User: How can a nanobody grip a largely helical surface where oily and aromatic side chains lie among charges of both signs? The target is ribosome-binding factor A from Thermotogae.

Target sequence: MASSYRKEMLESEIKKVLTVTLSSYTSYNDSLGMVSIVRVELTKDKRFATVFVSLMGPDESKKKLVKRLNEDKGIFRTAIAKNIRLFKAPEIRFKEDIGIEASLRVAQLLEKIERERTNTKDE

Starting nanobody: EVQLVESGGGLVQAGGSLRLSCAASGFTVSSYNTYWYRQAPGKEREWVAAIIGRDALFYADSVKGRFTISRDNSKNTVYLQMNSLKPEDTAVYYCNVFRIPSIARIYEYWGQGTQVTVSS

Folding the sequences together gives this model.
Amino acid sequence: MASSYRKEMLESEIKKVLTVTLSSYTSYNDSLGMVSIVRVELTKDKRFATVFVSLMGPDESKKKLVKRLNEDKGIFRTAIAKNIRLFKAPEIRFKEDIGIEASLRVAQLLEKIERERTNTKDE
Amino acid sequence: EVQLVESGGGLVQAGGSLRLSCAASGFTVSSYNTYWYRQAPGKEREWVAAIIGRDALFYADSVKGRFTISRDNSKNTVYLQMNSLKPEDTAVYYCNVFRIPSIARIYEYWGQGTQVTVSS
Repeated sequence: MASSYRKEMLESEIKKVLTVTLSSYTSYNDSLGMVSIVRVELTKDKRFATVFVSLMGPDESKKKLVKRLNEDKGIFRTAIAKNIRLFKAPEIRFKEDIGIEASLRVAQLLEKIERERTNTKDE
Repeated sequence: EVQLVESGGGLVQAGGSLRLSCAASGFTVSSYNTYWYRQAPGKEREWVAAIIGRDALFYADSVKGRFTISRDNSKNTVYLQMNSLKPEDTAVYYCNVFRIPSIARIYEYWGQGTQVTVSS
């Protein structure tokens, strides 16, 4: 319980820092929202972080961007070290999200819509 | 025609300084994220320094406090000032630019590299 909570809090803080860094990374005349961070998964020892990204665009562009993000991972690791109190910032790798998180988000939105419909017609 | 041309490499004694230049043509360098990478013999290419967005500067831990990346927009040129050079800084240094335009296109250009050799 407590270790799961602490790990989730850290993953959330890393996601926030990397989202800001990614915004700067993509802000030149760009398609805002082309790349977003879906989640961050730390290993148990917190030495490695996998950053799952949702990508919009042709498959060729997605592959190039994931490759480039991984080439630039040092920039993102530096951002973590500057903004989060850690003994040592984790090593970063980027992976494309397989769409499971997006599917869950759609389901959550549909569930919210259903609740709102039933709430407007209480008899 | 798009080109990046590095210059300023050479042989220097440990403790010395060099200034690398990367002259861009065919595009406006200030519209791109700009980077210096280096590759030593038998090693993988590694990131050294970057200007991300308008003015955010980033440095690898191995060069912090010794190297300074800068850009002169009037000359369309990126620089790497290297001070307090060490033998482990010996490598081919590459200039690189990267930009993600508004629609699913990614622009990335690399220079040919310039050799930096630091003697002990």

Advisor: It has to cover the nonpolar groups while leaving nearby charges either a partner or access to water. All structures and outcomes here are computed by a structure predictor, so real binding may differ. Residues are numbered sequentially along each chain, with no antibody scheme. Each trial is compared with the template, meaning the best design so far.

User: The first trial is T34M/E108D. What happens?

Advisor: The pair outperforms the starting design in silico and becomes the template. In the binder's CDR3, Glu108 forms a salt bridge with the target's Arg68 but lies near its like-charged Glu71. The shorter Asp108 keeps the bridge without that close approach, which may ease repulsion. Binder position 34, in CDR1, makes no lasting target contact as either residue, and the binder's Tyr35 loses its hydrogen bond to the target's Asp72. Neither mutation can be credited alone.

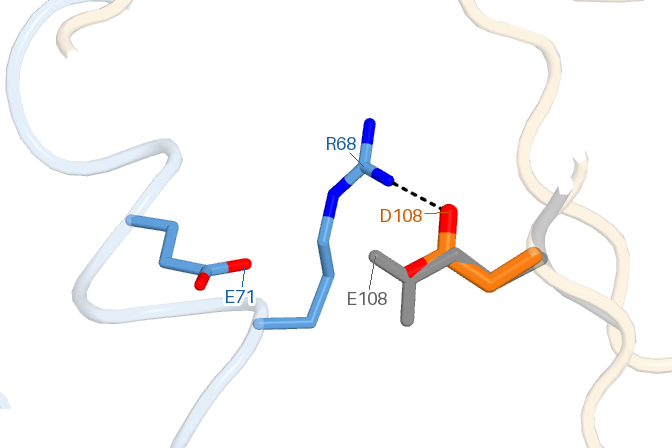
E108D is shown near the target's Arg68 and Glu71, with the old side chain gray, the new one orange and target residues blue. Each close-up shows one of several predicted models, with close polar atoms joined by dashes; the text follows the consensus of the predictions, so the two can differ.

User: What about S102L, in CDR3?

Advisor: It underperforms the template in silico and is dropped. The binder's Ser102 has no persistent target contact, whereas leucine reaches the target's Leu32. Meanwhile, the backbone of the binder's Ile103 loses a hydrogen bond to the target's Ser61. The new nonpolar contact may come at the price of shifting the loop.

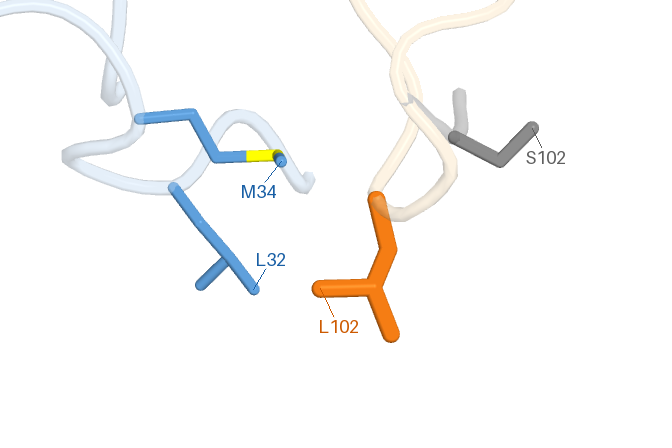
S102L is shown with the target's Leu32 and Met34.

User: And F58D, which puts a charge in CDR2?

Advisor: The result is about level with the template, so Phe58 stays. The binder's ring rests against the target's Ile75 and Thr78. Aspartate gives up Thr78, still touches Ile75 and hydrogen-bonds to the backbone of the target's Gly74. Elsewhere, the binder's Tyr32 gains a hydrogen bond to the target's Asp30, while its Tyr37 loses one to the target's Asp72. The gains and losses may roughly cancel.

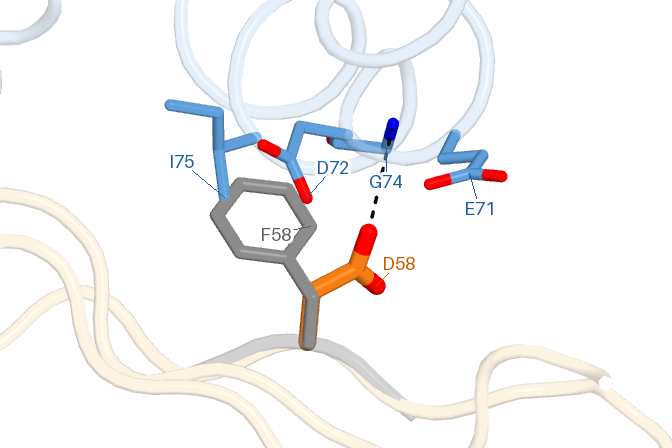
F58D is shown with the target's Glu71, Asp72, Gly74 and Ile75, the old binder overlaid on the new pose.

User: How does N96L/F98W fare?

Advisor: In silico this CDR3 pair underperforms, and neither mutation is kept. The binder's Asn96 hydrogen-bonds to the target's Arg68, which leucine only grazes. At binder position 98, tryptophan retains phenylalanine's contact with Arg68 and trades the target's Leu65 for its Tyr25 and Asn29. Depriving the arginine of a polar partner is a plausible cost, though this trial cannot separate the two mutations.

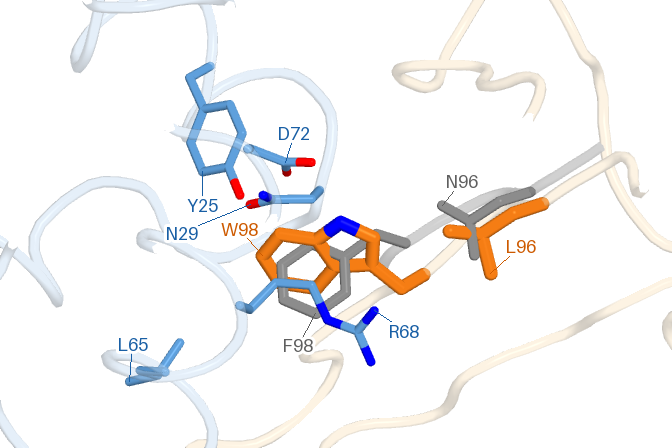
N96L and F98W are shown with the target's Tyr25, Asn29, Leu65, Arg68 and Asp72.

User: What does Y35K do in CDR1?

Advisor: It outperforms the template in silico and is carried forward. The binder's Tyr35 leans on the target's Ile75, whereas lysine forms a salt bridge with the target's Asp72. The binder's framework Tyr37 also settles against the target's Glu71 and Asp72. Lysine does come near the target's positive Arg68, but pairing with the aspartate appears to outweigh that repulsion.

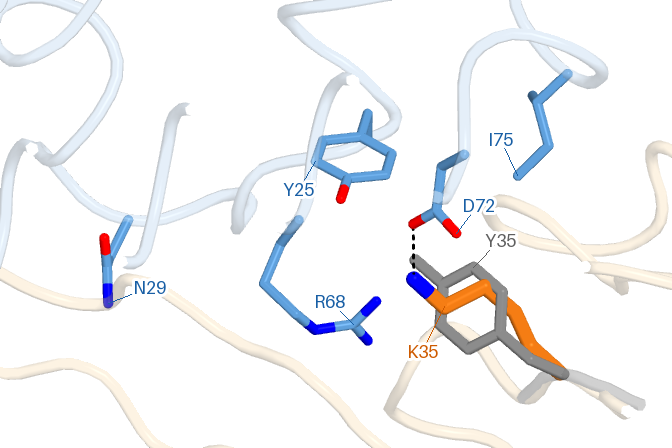
Y35K is shown with the target's Tyr25, Asn29, Arg68, Asp72 and Ile75.

User: Next is A50M, in CDR2.

Advisor: This one underperforms by a wide margin in silico, so Ala50 remains. Both alanine and methionine touch the target's Ile75. With methionine, however, the binder's Ile52 loses its contacts with the target's Ser24 and Ile75, and the binder's Tyr37 leaves the target's Glu71. Despite new contacts elsewhere, the longer side chain seems to crowd a spot where a methyl group already fits.

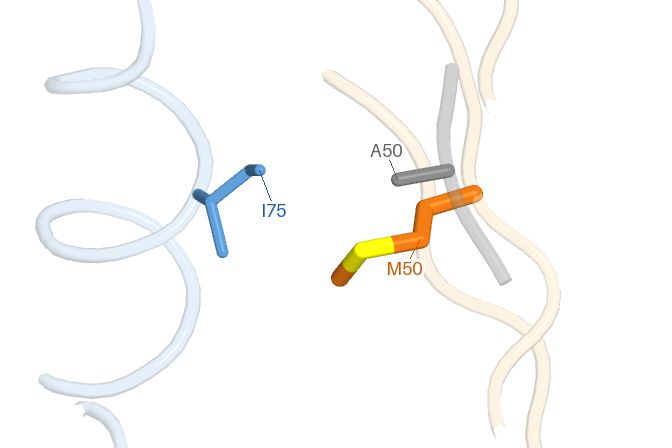
A50M is shown with the target's Ile75.

User: How about S102D?

Advisor: It makes little difference, and the template is unchanged. In this template, the binder's Ser102 just brushes the target's Ser31 and Met34, and aspartate likewise only skims its Leu32. The binder's Ile106 loses contact with the target's Lys64, at no evident cost. The new charge finds no partner, which suggests that this position lies at the fringe of the interface.

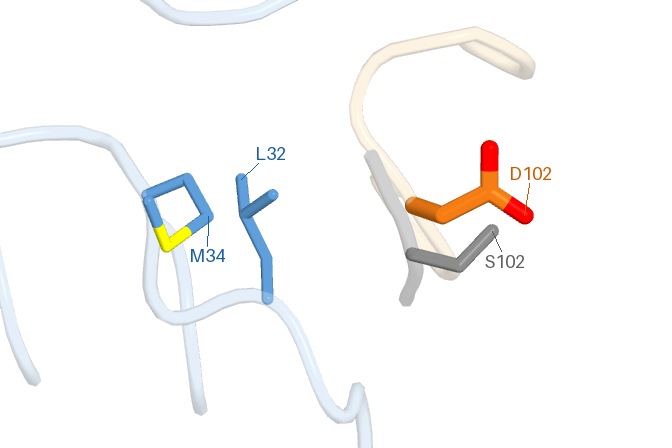
S102D is shown with the target's Leu32 and Met34.

User: What comes of F58W?

Advisor: Tryptophan underperforms phenylalanine in silico and is set aside. The binder's Phe58 now covers the target's Ile75, Thr78 and Ala79. The larger ring keeps Ile75 and Ala79 but exchanges Thr78 for the target's Thr21, and the backbone of the binder's Leu57 loses its hydrogen bond to the target's Lys82. Since the smaller aspartate was tolerated in an earlier template, excess bulk is the likelier problem.

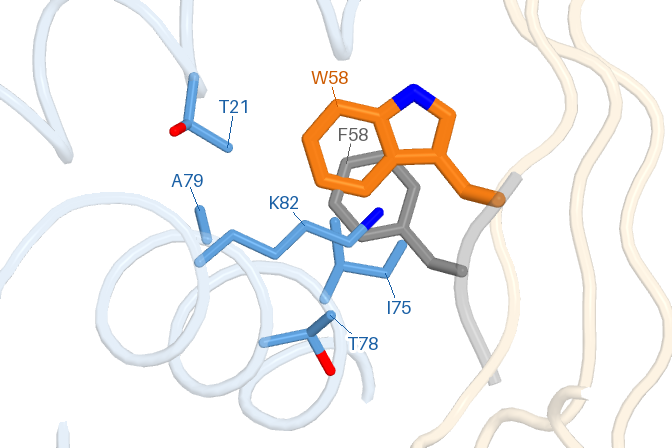
F58W is shown with the target's Thr21, Ile75, Thr78, Ala79 and Lys82.

User: And F98W by itself?

Advisor: It roughly ties with the template and is not adopted. Either ring lies against the target's Tyr25, Leu65 and Arg68, so tryptophan gains no new partner, and the binder's Trp110 loses its contact with Arg68. The tie casts suspicion on N96L in the earlier pair, although the template has changed since then.

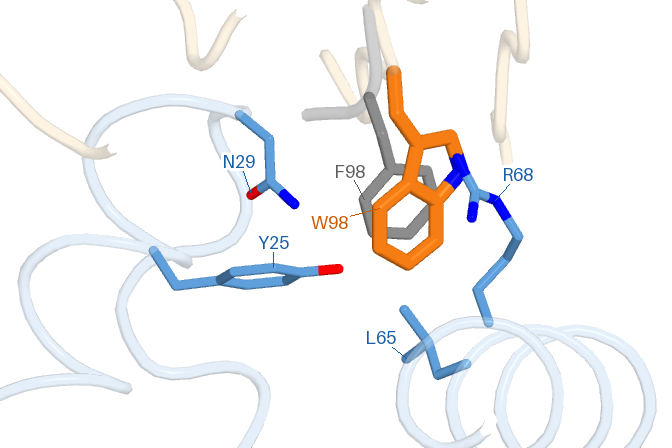
F98W is shown with the target's Tyr25, Asn29, Leu65 and Arg68.

User: What does G53S do in CDR2?

Advisor: The outcome is essentially unchanged, and glycine stays. The binder's Gly53 makes only glancing contact with the target's Tyr28, and serine is similarly marginal against its Ser24. There appears to be room for a small side chain, but the hydroxyl finds no hydrogen bond to the target.

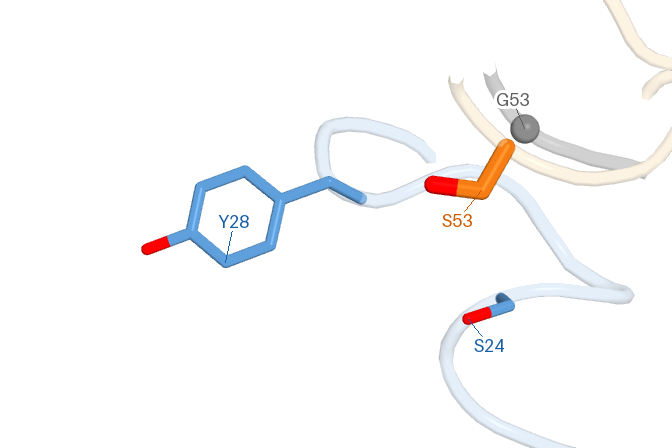
G53S is shown with the target's Ser24 and Tyr28.

User: What about A50I?

Advisor: Isoleucine underperforms in silico, leaving alanine in place. It touches the target's Ile75 as alanine does, but the losses seen with methionine recur: the binder's Ile52 parts from the target's Ser24 and Ile75, and its Tyr37 from the target's Glu71. With both a branched and a flexible side chain having this effect, limited space is the likely explanation.

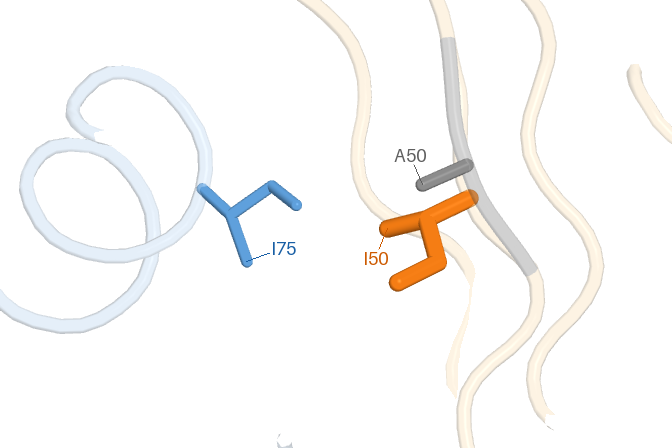
A50I is shown with the target's Ile75.

User: How does L57N, in CDR2, compare?

Advisor: It performs about as well as the template, which keeps its leucine. Binder position 57 hydrogen-bonds to the target's Lys82 through its backbone, and asparagine preserves that bond. This is probably why swapping a nonpolar side chain for a polar one matters so little.

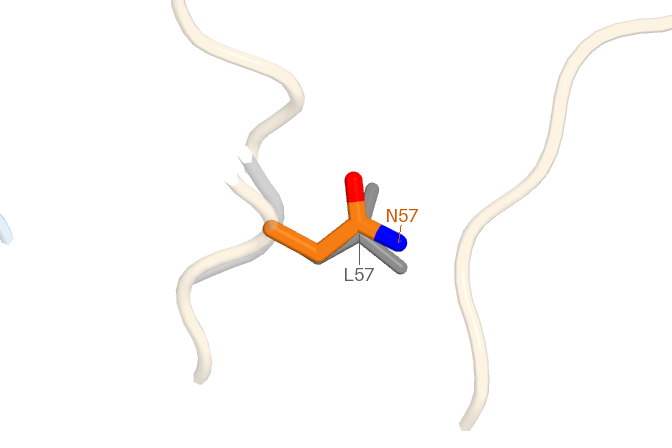
L57N is shown with no target residue near enough to be drawn.

User: What happens with K35Y/G53H?

Advisor: The combination underperforms heavily in silico and is discarded. Restoring the binder's Tyr35 replaces the salt bridge to the target's Asp72 with contact to its Ile75. The binder's His53 fits against the target's Ser24 and Tyr28, where glycine hardly reaches, while the binder's Tyr37, Phe58 and Ile106 each lose a contact. The earlier Y35K result suggests that removing lysine contributes, but histidine's share is unknown.

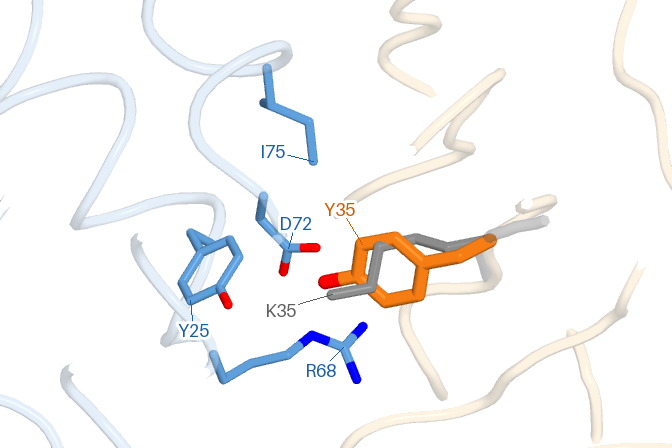
K35Y is shown with the target's Tyr25, Arg68, Asp72 and Ile75.

User: And F98I?

Advisor: In silico it outperforms the template and takes its place. The binder's Phe98 touches the target's Tyr25, Leu65 and Arg68, while isoleucine keeps only Arg68. In CDR1, though, the binder's Tyr32 gains a hydrogen bond to the target's Asp30, and its Asn33 trades a bond to the target's Ser24 for a backbone pairing with Tyr28. The binder's Tyr37 also loses some packing. A smaller side chain may let CDR1 settle more favorably, but similar contacts arose with F58D without a gain, so they do not fully explain the result.

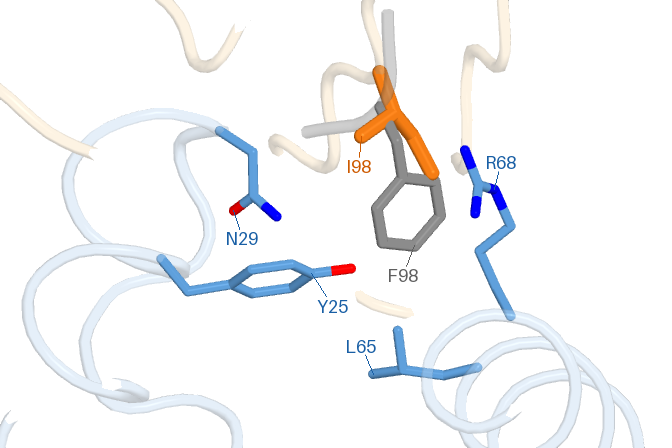
F98I is shown with the target's Tyr25, Asn29, Leu65 and Arg68.

User: What does I106A do, in CDR3?

Advisor: It sharply underperforms in silico, so isoleucine is retained. The binder's Ile106 nestles against the target's Lys64 and Leu65, and alanine keeps no stable contact. The binder's Phe58 also loses touch with the target's Lys82. Although the binder's Ala104 reaches the target's Pro58, that apparently cannot replace the nonpolar cover over the helix.

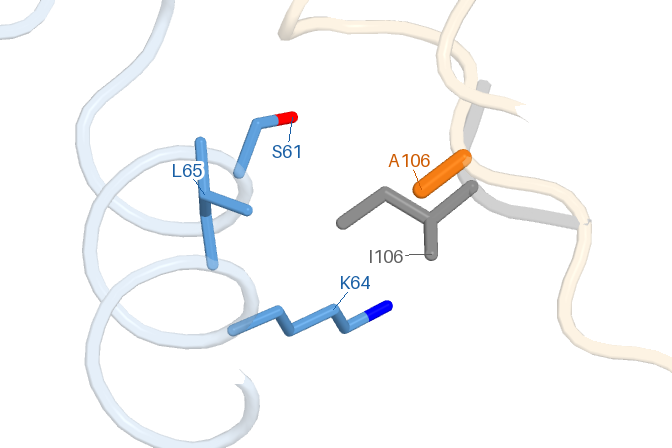
I106A is shown with the target's Ser61, Lys64 and Leu65.

User: Which design is best overall?

Advisor: The one carrying T34M/Y35K/F98I/E108D, which far outperforms the starting nanobody in silico and has a confidently predicted interface.

Final sequence: EVQLVESGGGLVQAGGSLRLSCAASGFTVSSYNMKWYRQAPGKEREWVAAIIGRDALFYADSVKGRFTISRDNSKNTVYLQMNSLKPEDTAVYYCNVIRIPSIARIYDYWGQGTQVTVSS

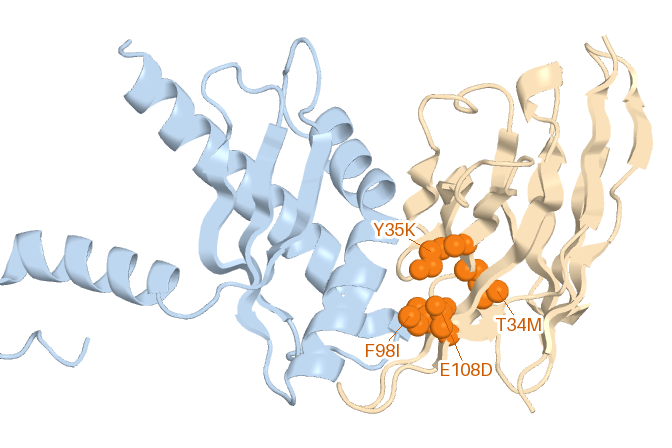
The final complex is shown with the target pale blue, the binder pale orange and the side chains that differ from the start as orange spheres.

User: So what does this target want from a binder?

Advisor: The predictions favor polar partners for the target's Arg68 and Asp72. The binder's Lys35 pairs with Asp72, its Asp108 and Asn96 engage Arg68, and its Tyr37 hydrogen-bonds to both. Some like-charge contact seems tolerable, since in the final model Lys35 lies near Arg68 and Asp108 is close to the target's Glu71.

Around these pairs, the predictions favor nonpolar side chains of suitable size. The binder's Trp47, Ala50, Ile52 and Phe58 surround the target's Ile75, and its Ile103 and Ile106 cover the target's Leu65. Binder position 50 does best small, 98 prefers isoleucine to an aromatic ring, and 106 needs more reach than alanine offers. Positions 53, 57 and 102 accept the small polar replacements tried, without gain.

The predictions argue against added bulk at binder position 50, tryptophan at 58, leucine at 102, trimming Ile106 to alanine and giving up Lys35, and, less certainly, against replacing Asn96 with leucine.